Client: The target is an acyl carrier protein from Clostridia: MVGIKGVIQLPESIFAKIKPVLEEQFIFEGELTLKTRFLEDLGADSLDIVQLLSDLEDMFDIKMPPEDLVNIQTVGDIVDYIARHTSPAQ

The starting antibody Fv, numbered sequentially along each chain, is: VH: QVQLQESGPGLVKPSETLSVTCTVSGGSVSSSLYIWGWIRQPPGKGLEWIGSIDHSRSTNYNPSLKSRVTISVDTSKNQFSLKLSSVTAADTAVYYCARAINYGVLFGVPIVLLFFDHWGQGTLVTVSS VL: DIQMTQSPSTLSASVGDSVTITCRASQSVFKQVAWYQQKPGKAPKLLIYKASRLESGVPSRFSGSGSGTEFTLTISSLQPDDFATYYCQQYLFLPPTFGQGTKLEIK

A model of the two together, with the target as the first chain:
Amino acid sequence: MVGIKGVIQLPESIFAKIKPVLEEQFIFEGELTLKTRFLEDLGADSLDIVQLLSDLEDMFDIKMPPEDLVNIQTVGDIVDYIARHTSPAQ
Amino acid sequence: QVQLQESGPGLVKPSETLSVTCTVSGGSVSSSLYIWGWIRQPPGKGLEWIGSIDHSRSTNYNPSLKSRVTISVDTSKNQFSLKLSSVTAADTAVYYCARAINYGVLFGVPIVLLFFDHWGQGTLVTVSS
Amino acid sequence: DIQMTQSPSTLSASVGDSVTITCRASQSVFKQVAWYQQKPGKAPKLLIYKASRLESGVPSRFSGSGSGTEFTLTISSLQPDDFATYYCQQYLFLPPTFGQGTKLEIK
């Protein structure tokens, strides 16, 4: 396992990488946390989500097909998804 | 493996309604995973999206055609259909049906991204007196 | 509507050449661009989506790049089967819109 795909990524490490991306993309009050909701807290619209998904796929070299994402609503949900898709199979 | 097949009238008189039907095989028109679209191509020219319909019968239409377009689904026949009213010679084209991924609601936000991964063979419809 | 402008309109090349087709959007479409191949009498075939992602079953000699308003399709080591018309399409905004096409002809 070589390169980005070969590195086991812990949830805290994933959040640390995502946090600056979200801070650049959104203007929001308070501190970004794993419980932050994309629609209700960040005011995301469809363009925001499309841009974010594209950035995350590139950053972590993963695929994020829509059928995998139907229940994602918070930053923590995204972190968990990425952790599952960048970790070796148990 | 999904396959799409158009059937249409070949010839339609000006001012009448053009009707084309797409039969889906190897998959279901009722699947929530996909959106079903119509695209046309005048002979020797480029492609124009007409509209799309999903499993809940939600439609999107090209604003340039919206007043004349109806797209519908017949789940018992596994088909979806296009009707274009008040046609003129400018509506002469090959009509394609096609499939796109339904992004649905992601992160609490409705997402519509229409690019087409499967296409029918197309059917020529000529508008002439 | 977002206008997609392709260049060149026609491109002549030989088997074994590498070619680049350019597509420009009238406003940013981020990476939401698809490329299609169309042969005479046939439906378009999806080659690339999200500017650079290869559709399953498409040969690796096809590649795409770009973001924002400028996008390219590159075909390396042209094969006889590659002589066709190519269309770009944006799909970030409704209505999705296509470029006018680039006809790739054998020299």
């Amino acid at each position: 396992m070589v390169g980005i795909k070969g590195v086991i990524q812990l949830p805290e490490s994933i959040f640390a990488k995502i946090k600056p991306v979200l801070e650049e993309q959104f203007i929001f009050e308070g501190e970004l946390t794993l419980k932050t909701r994309f629609l209700e807290d960040l005011g995301a619209d469809s363009l925001d989500i499309v841009q974010l998904l594209s950035d995350l796929e590139d950053m972590f070299d993963i695929k994020m097909p829509p059928e995998d994402l139907v229940n994602i609503q918070t930053v923590g949900d995204i972190v968990d998804y990425i952790a599952r898709h960048t970790s070796p199979a148990q | 493996q999904v396959q799409l097949q158009e059937s249409g009238p070949g010839l339609v008189k000006p001012s009448e309604t053009l009707s084309v039907t797409c039969t889906v095989s190897g998959g279901s028109v009722s699947s929530s995973l996909y959106i079903w679209g119509w695209i046309r191509q005048p002979p020797g020219k480029g492609l124009e999206w007409i509209g799309s319909i999903d499993h809940s019968r939600s439609t999107n239409y090209n604003p340039s055609l919206k007043s004349r377009v109806t797209i519908s689904v017949d789940t018992s026949k596994n088909q979806f259909s296009l009707k274009l009213s008040s046609v003129t010679a400018a509506d002469t084209a090959v009509y394609y049906c096609a499939r796109a991924i339904n992004y649905g609601v992601l992160f609490g936000v409705p997402i519509v991204l229409l690019f087409f991964d499967h296409w029918g063979q197309g059917t020529l419809v000529t508008v002439s007196s | 509507d977002i206008q997609m402008t392709q260049s060149p309109s026609t491109l002549s090349a030989s088997v074994g050449d590498s070619v680049t087709i350019t597509c420009r959007a009238s406003q940013s479409v981020f990476k939401q661009v698809a490329w299609y191949q169309q042969k005479p009498g046939k439906a378009p075939k999806l080659l690339i989506y999200k500017a650079s992602r290869l559709e399953s079953g498409v040969p690796s000699r096809f590649s795409g790049s770009g973001s924002g308003t400028e996008f390219t399709l590159t075909i390396s080591s042209l094969q006889p089967d590659d002589f066709a018309t190519y269309y770009c399409q944006q799909y970030l905004f409704l209505p999705p819109t296509f470029g006018q096409g680039t006809k790739l002809e054998i020299k």

Consultant: Every structure and binding effect discussed here is computed rather than measured.

Client: The first round is heavy Y103G. What happens?

Consultant: It is predicted to bind far more weakly. Tyr103, in CDR-H3, rests against the target's Pro66, and with glycine the complex has no reliable model. Losing the ring and loosening the backbone could both contribute.

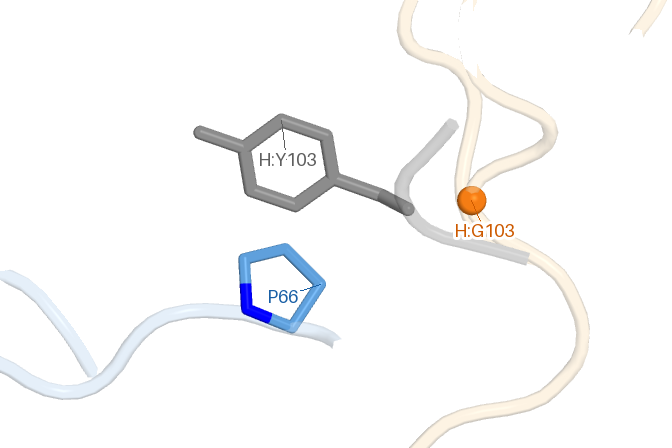
Heavy Y103G beside target Pro66, with the old side chain gray, the new one orange and target residues blue. Each close-up shows one of several predicted models, with close polar atoms joined by dashes; the discussion ignores those that don't recur across predictions.

Client: What about heavy F107L, in the same loop?

Consultant: That is far inferior by the score. Phe107 sits among the target's Phe38, Ile49, Leu53, Ile72 and Ile78, a hydrophobic pocket. Leucine yields no dependable placement, perhaps because it is too small to fill that space.

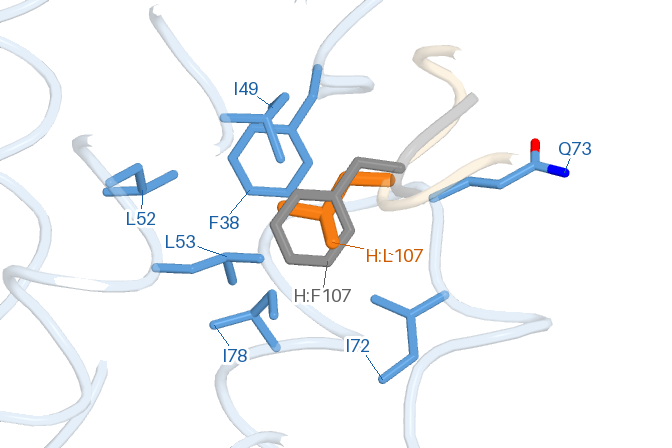
Heavy F107L with target residues including Phe38, Ile49, Leu53, Ile72 and Ile78.

Client: And light L92T?

Consultant: Predicted binding is much weaker. Leu92, in CDR-L3, meets the target's Leu47, and the threonine variant cannot be positioned with confidence. A shorter, more polar side chain probably covers that greasy spot poorly.

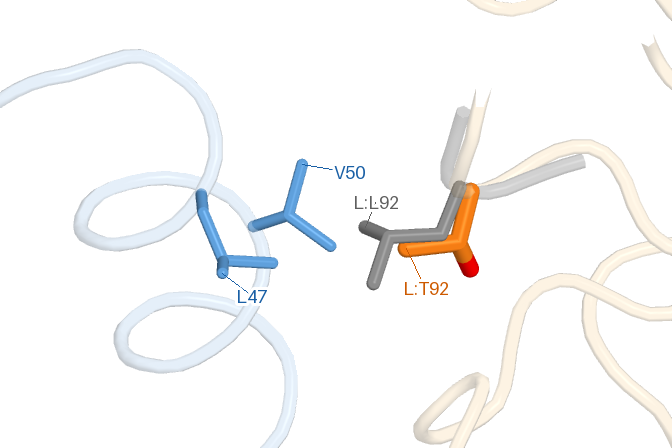
Light L92T near target Leu47 and Val50.

Client: How does light F30L fare?

Consultant: It is predicted to bind more tightly and becomes the parent. In CDR-L1, Phe30 lay against the target's Gln51 and Ser54, while leucine keeps only Gln51. Light Lys50 also loses its hydrogen bond to Ser54, and light Arg53 its salt bridge to Asp58. Those losses don't explain the gain, though a less bulky side chain may sit more comfortably on this helix.

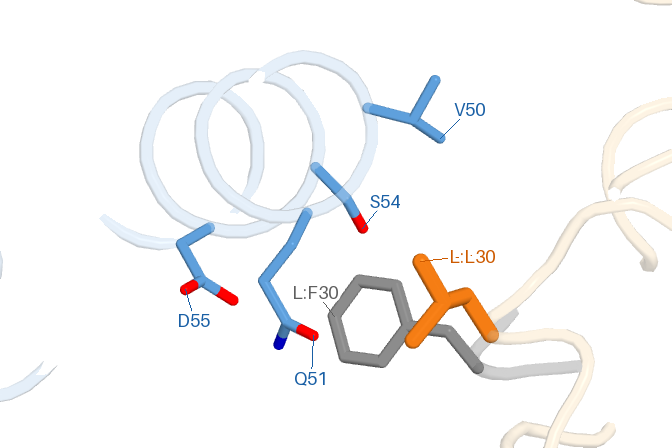
Light F30L with target Val50, Gln51, Ser54 and Asp55.

Client: Suppose we add heavy F107R to that parent?

Consultant: By the score it is far inferior, with no trustworthy bound structure. Phenylalanine's pocket is lined with nonpolar target residues, so arginine would presumably have to bury its charge without a partner.

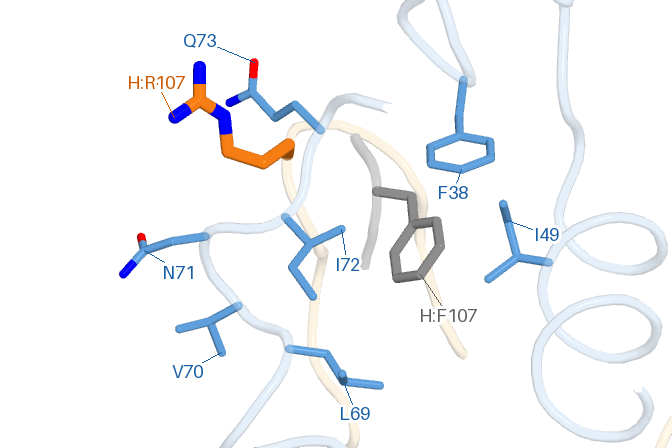
Heavy F107R laid onto the parent's pose, with target residues including Phe38, Ile49 and Ile72.

Client: What does heavy L106V do?

Consultant: The variant is predicted to bind more weakly. Leu106, in CDR-H3, touches the target's Pro66 and Leu69. Valine keeps Leu69 but trades Pro66 for Ile49, and heavy Phe107 picks up the target's Leu52. The new contacts apparently don't make up for leucine's reach.

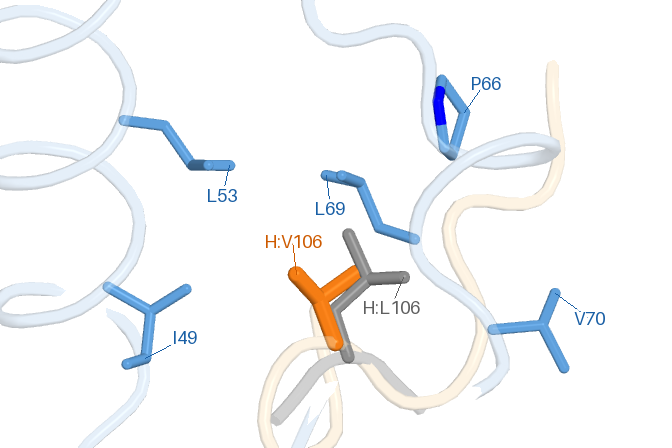
Heavy L106V with target Ile49, Leu53, Pro66, Leu69 and Val70.

Client: And heavy G108V?

Consultant: It is far inferior to the parent by the score. Gly108, in CDR-H3, only grazes the target's Leu39 and Ile72, and valine leaves the binding arrangement uncertain. There may be no room for a side chain, or the loop may need a backbone shape that glycine allows.

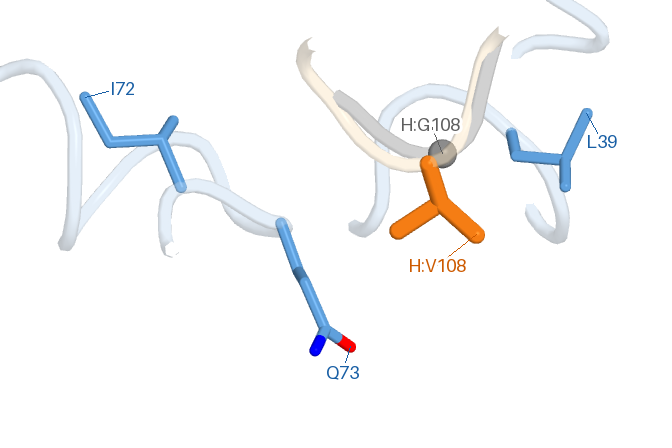
Heavy G108V near target Leu39, Ile72 and Gln73.

Client: How about heavy L106F?

Consultant: That is expected to bind far more weakly. Leucine's fit against the target's Pro66 and Leu69 gives way to an unreliable model. With both the smaller valine and the larger phenylalanine falling short, I infer that this site is selective for size and shape.

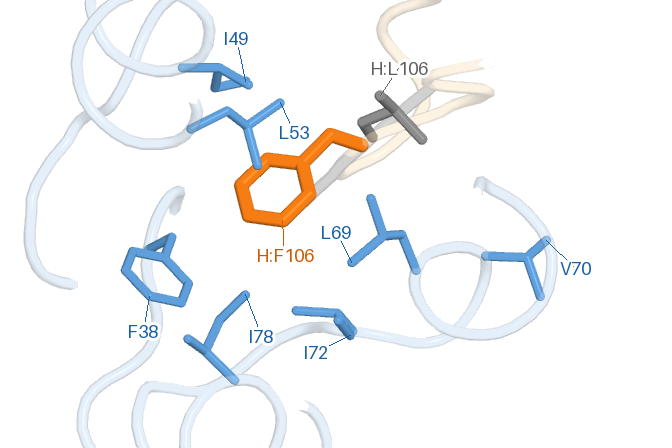
Heavy L106F with target residues including Ile49, Leu53, Leu69 and Val70.

Client: What comes of light L30M?

Consultant: The score is about unchanged, so leucine stays. Methionine keeps the contact with the target's Gln51 and also reaches Leu47, with no evident benefit.

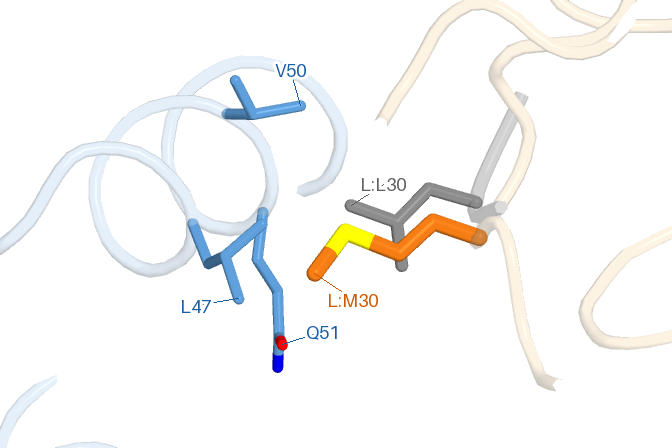
Light L30M with target Leu47, Val50 and Gln51.

Client: And light L30I?

Consultant: It too is level with the parent by the score, and is not kept. Isoleucine retains the target's Gln51 and adds Val50. Leucine, methionine and isoleucine perform alike, which suggests that a nonaromatic hydrophobic side chain matters more here than its exact shape.

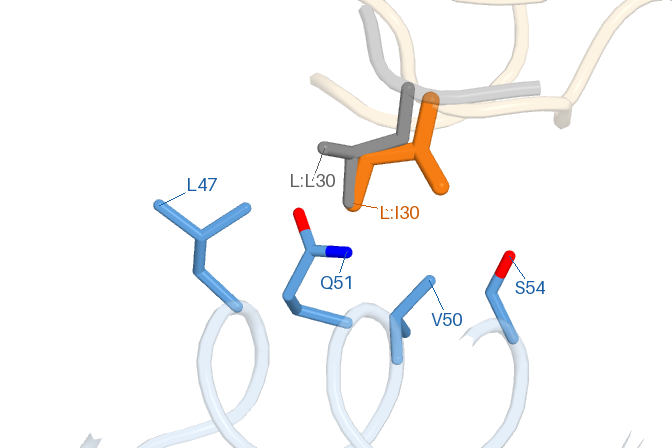
Light L30I with target Leu47, Val50, Gln51 and Ser54.

Client: What is the result of light F93L?

Consultant: Binding is predicted to be weaker. Neither side chain at this CDR-L3 position touches the target consistently, so contacts don't account for it. The ring might support the antibody's own loops.

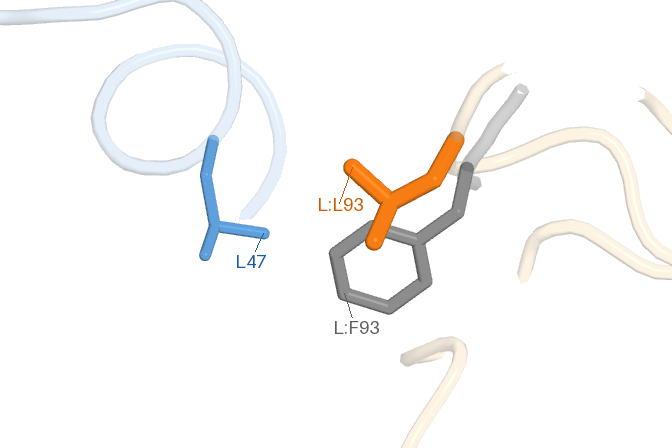
Light F93L near target Leu47.

Client: What about heavy F107M?

Consultant: It is far inferior by the score. Yet methionine meets the same target residues as phenylalanine: Phe38, Ile49, Leu53, Ile72 and Ile78. Touching a pocket's walls need not mean filling it well. Together with leucine and arginine, this points to a preference for a broad, rigid aromatic ring.

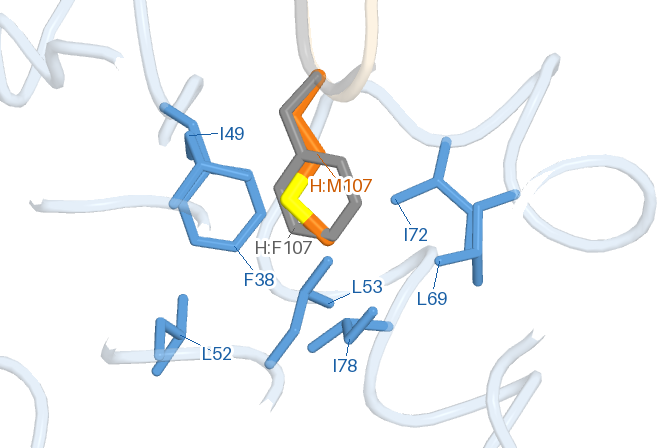
Heavy F107M with target residues including Phe38, Ile49, Leu53, Ile72 and Ile78.

Client: How does light Q32M come out?

Consultant: It is superior by the score and becomes the parent, keeping light Leu30. Both side chains at this CDR-L1 position lie against the target's Val50, but methionine is plausibly a better partner for valine than a polar amide is. Elsewhere, heavy Ile111 gains Val50, heavy Ile101 registers against Pro66, and light Lys50 forms a hydrogen bond to the backbone of Ser54, so the benefit may be spread out.

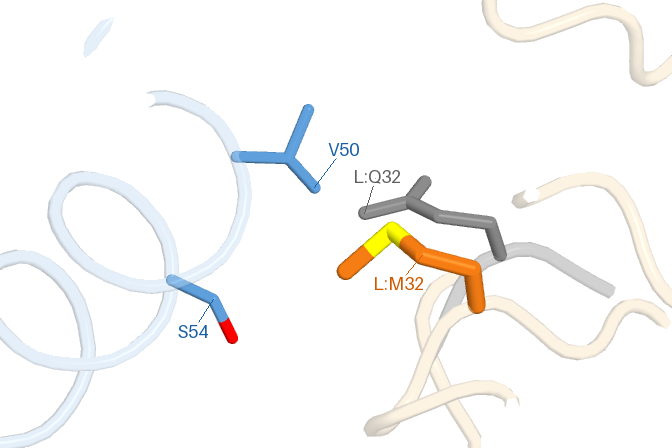
Light Q32M with target Val50 and Ser54.

Client: And heavy L113I on that parent?

Consultant: It is predicted to bind much more weakly. Leu113, in CDR-H3, also presses on the target's Val50, and isoleucine gives no convincing complex. The two are the same size, so branching next to the backbone may disturb the packing or the loop.

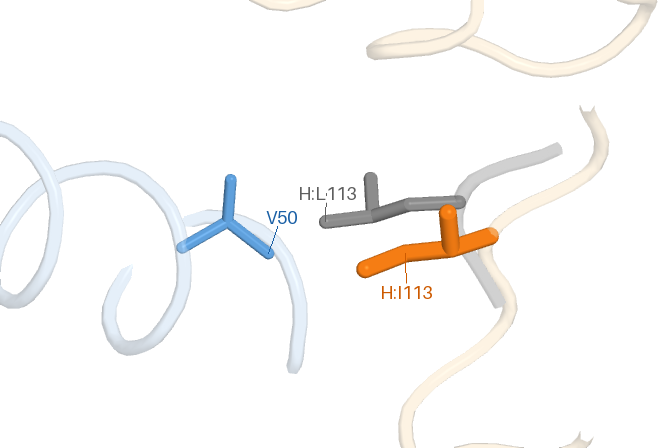
Heavy L113I beside target Val50.

Client: What does heavy L106V do now that light Met32 is present?

Consultant: This time it is far inferior by the score. Valine again exchanges the target's Pro66 for Ile49 while keeping Leu69, and a salt bridge between light Arg53 and the target's Asp58, present in this parent, is lost. Leucine is favored in both backgrounds.

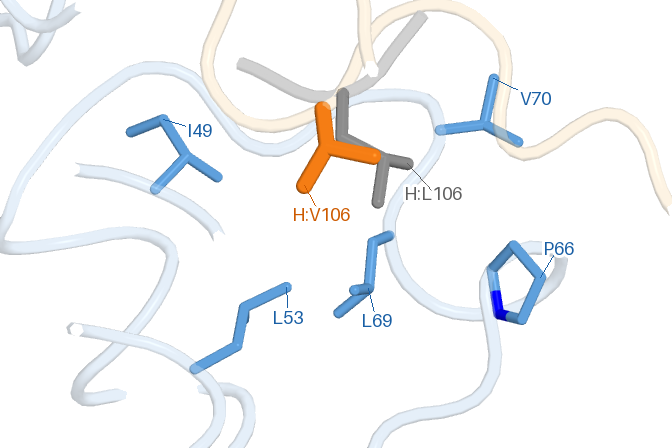
Heavy L106V with target Ile49, Leu53, Pro66, Leu69 and Val70.

Client: How about heavy I35T?

Consultant: The design is predicted to bind more tightly, and it becomes the parent. Neither isoleucine nor threonine at this CDR-H1 position has a lasting contact with the target, but nearby heavy Leu33 now lies against the target's Glu67. The effect looks indirect, perhaps a small shift of the loop.

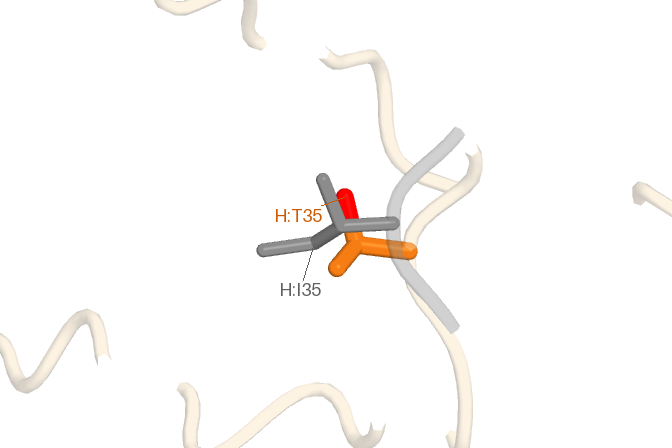
Heavy I35T, with no target residue close enough to be drawn.

Client: And light K31D?

Consultant: Far weaker binding is predicted, so lysine stays. Lys31, in CDR-L1, forms a salt bridge with the target's Asp58. Aspartate gains a hydrogen bond to Ser54 but puts a negative charge close to Asp58, probably turning attraction into repulsion.

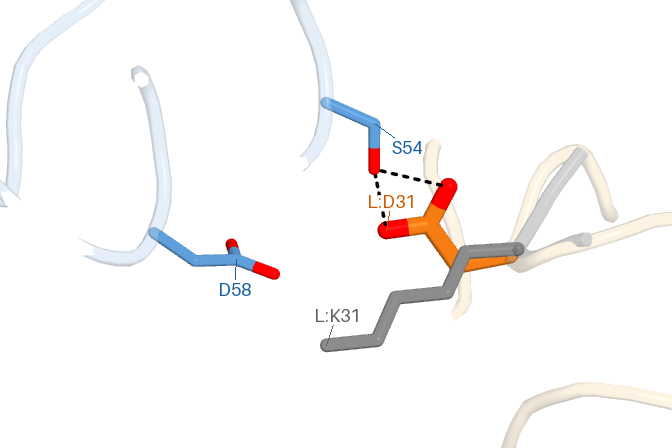
Light K31D with target Ser54 and Asp58.

Client: Which design is best overall?

Consultant: The one carrying light F30L, light Q32M and heavy I35T. It is predicted to bind far more tightly than the start, and its interface is modelled with confidence.

Its sequence is: VH: QVQLQESGPGLVKPSETLSVTCTVSGGSVSSSLYTWGWIRQPPGKGLEWIGSIDHSRSTNYNPSLKSRVTISVDTSKNQFSLKLSSVTAADTAVYYCARAINYGVLFGVPIVLLFFDHWGQGTLVTVSS VL: DIQMTQSPSTLSASVGDSVTITCRASQSVLKMVAWYQQKPGKAPKLLIYKASRLESGVPSRFSGSGSGTEFTLTISSLQPDDFATYYCQQYLFLPPTFGQGTKLEIK

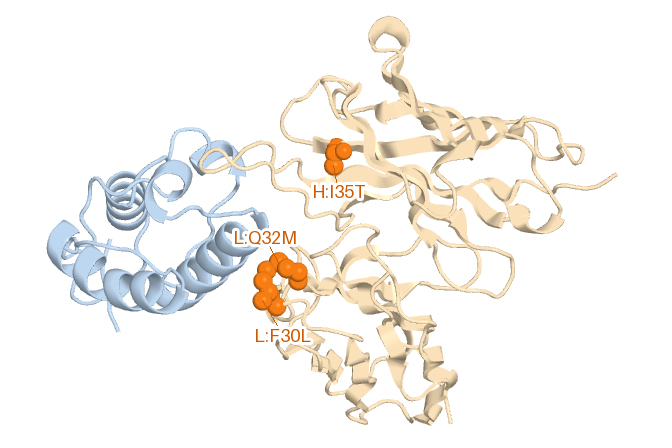
The whole final complex, with the target pale blue, the binder pale orange and side chains that differ from the start as orange spheres.

Client: So what does this target want from a binder?

Consultant: The predictions favor a hydrophobic CDR-H3 with closely matched shapes. Heavy Phe107 fills the pocket formed by the target's Phe38, Ile49, Leu53, Ile72 and Ile78, flanked by heavy Leu106 and Gly108, while heavy Tyr103 covers Pro66. The target's Leu47 and Val50 suit nonpolar partners: light Leu92, light Met32 and heavy Leu113. Light position 30 takes leucine, methionine or isoleucine against Gln51. The acidic Glu57 and Asp58 are met by positive charges, with light Lys31 the one tested and light Lys50 and Arg53 alongside. Away from direct contact, heavy Thr35 and light Phe93 are preferred.

The predictions argue against replacing the pocket's aromatic ring, resizing heavy Leu106, stripping heavy Tyr103 of its side chain, or putting valine at heavy 108, isoleucine at heavy 113 or threonine at light 92. They also disfavor an acid facing the target's Asp58.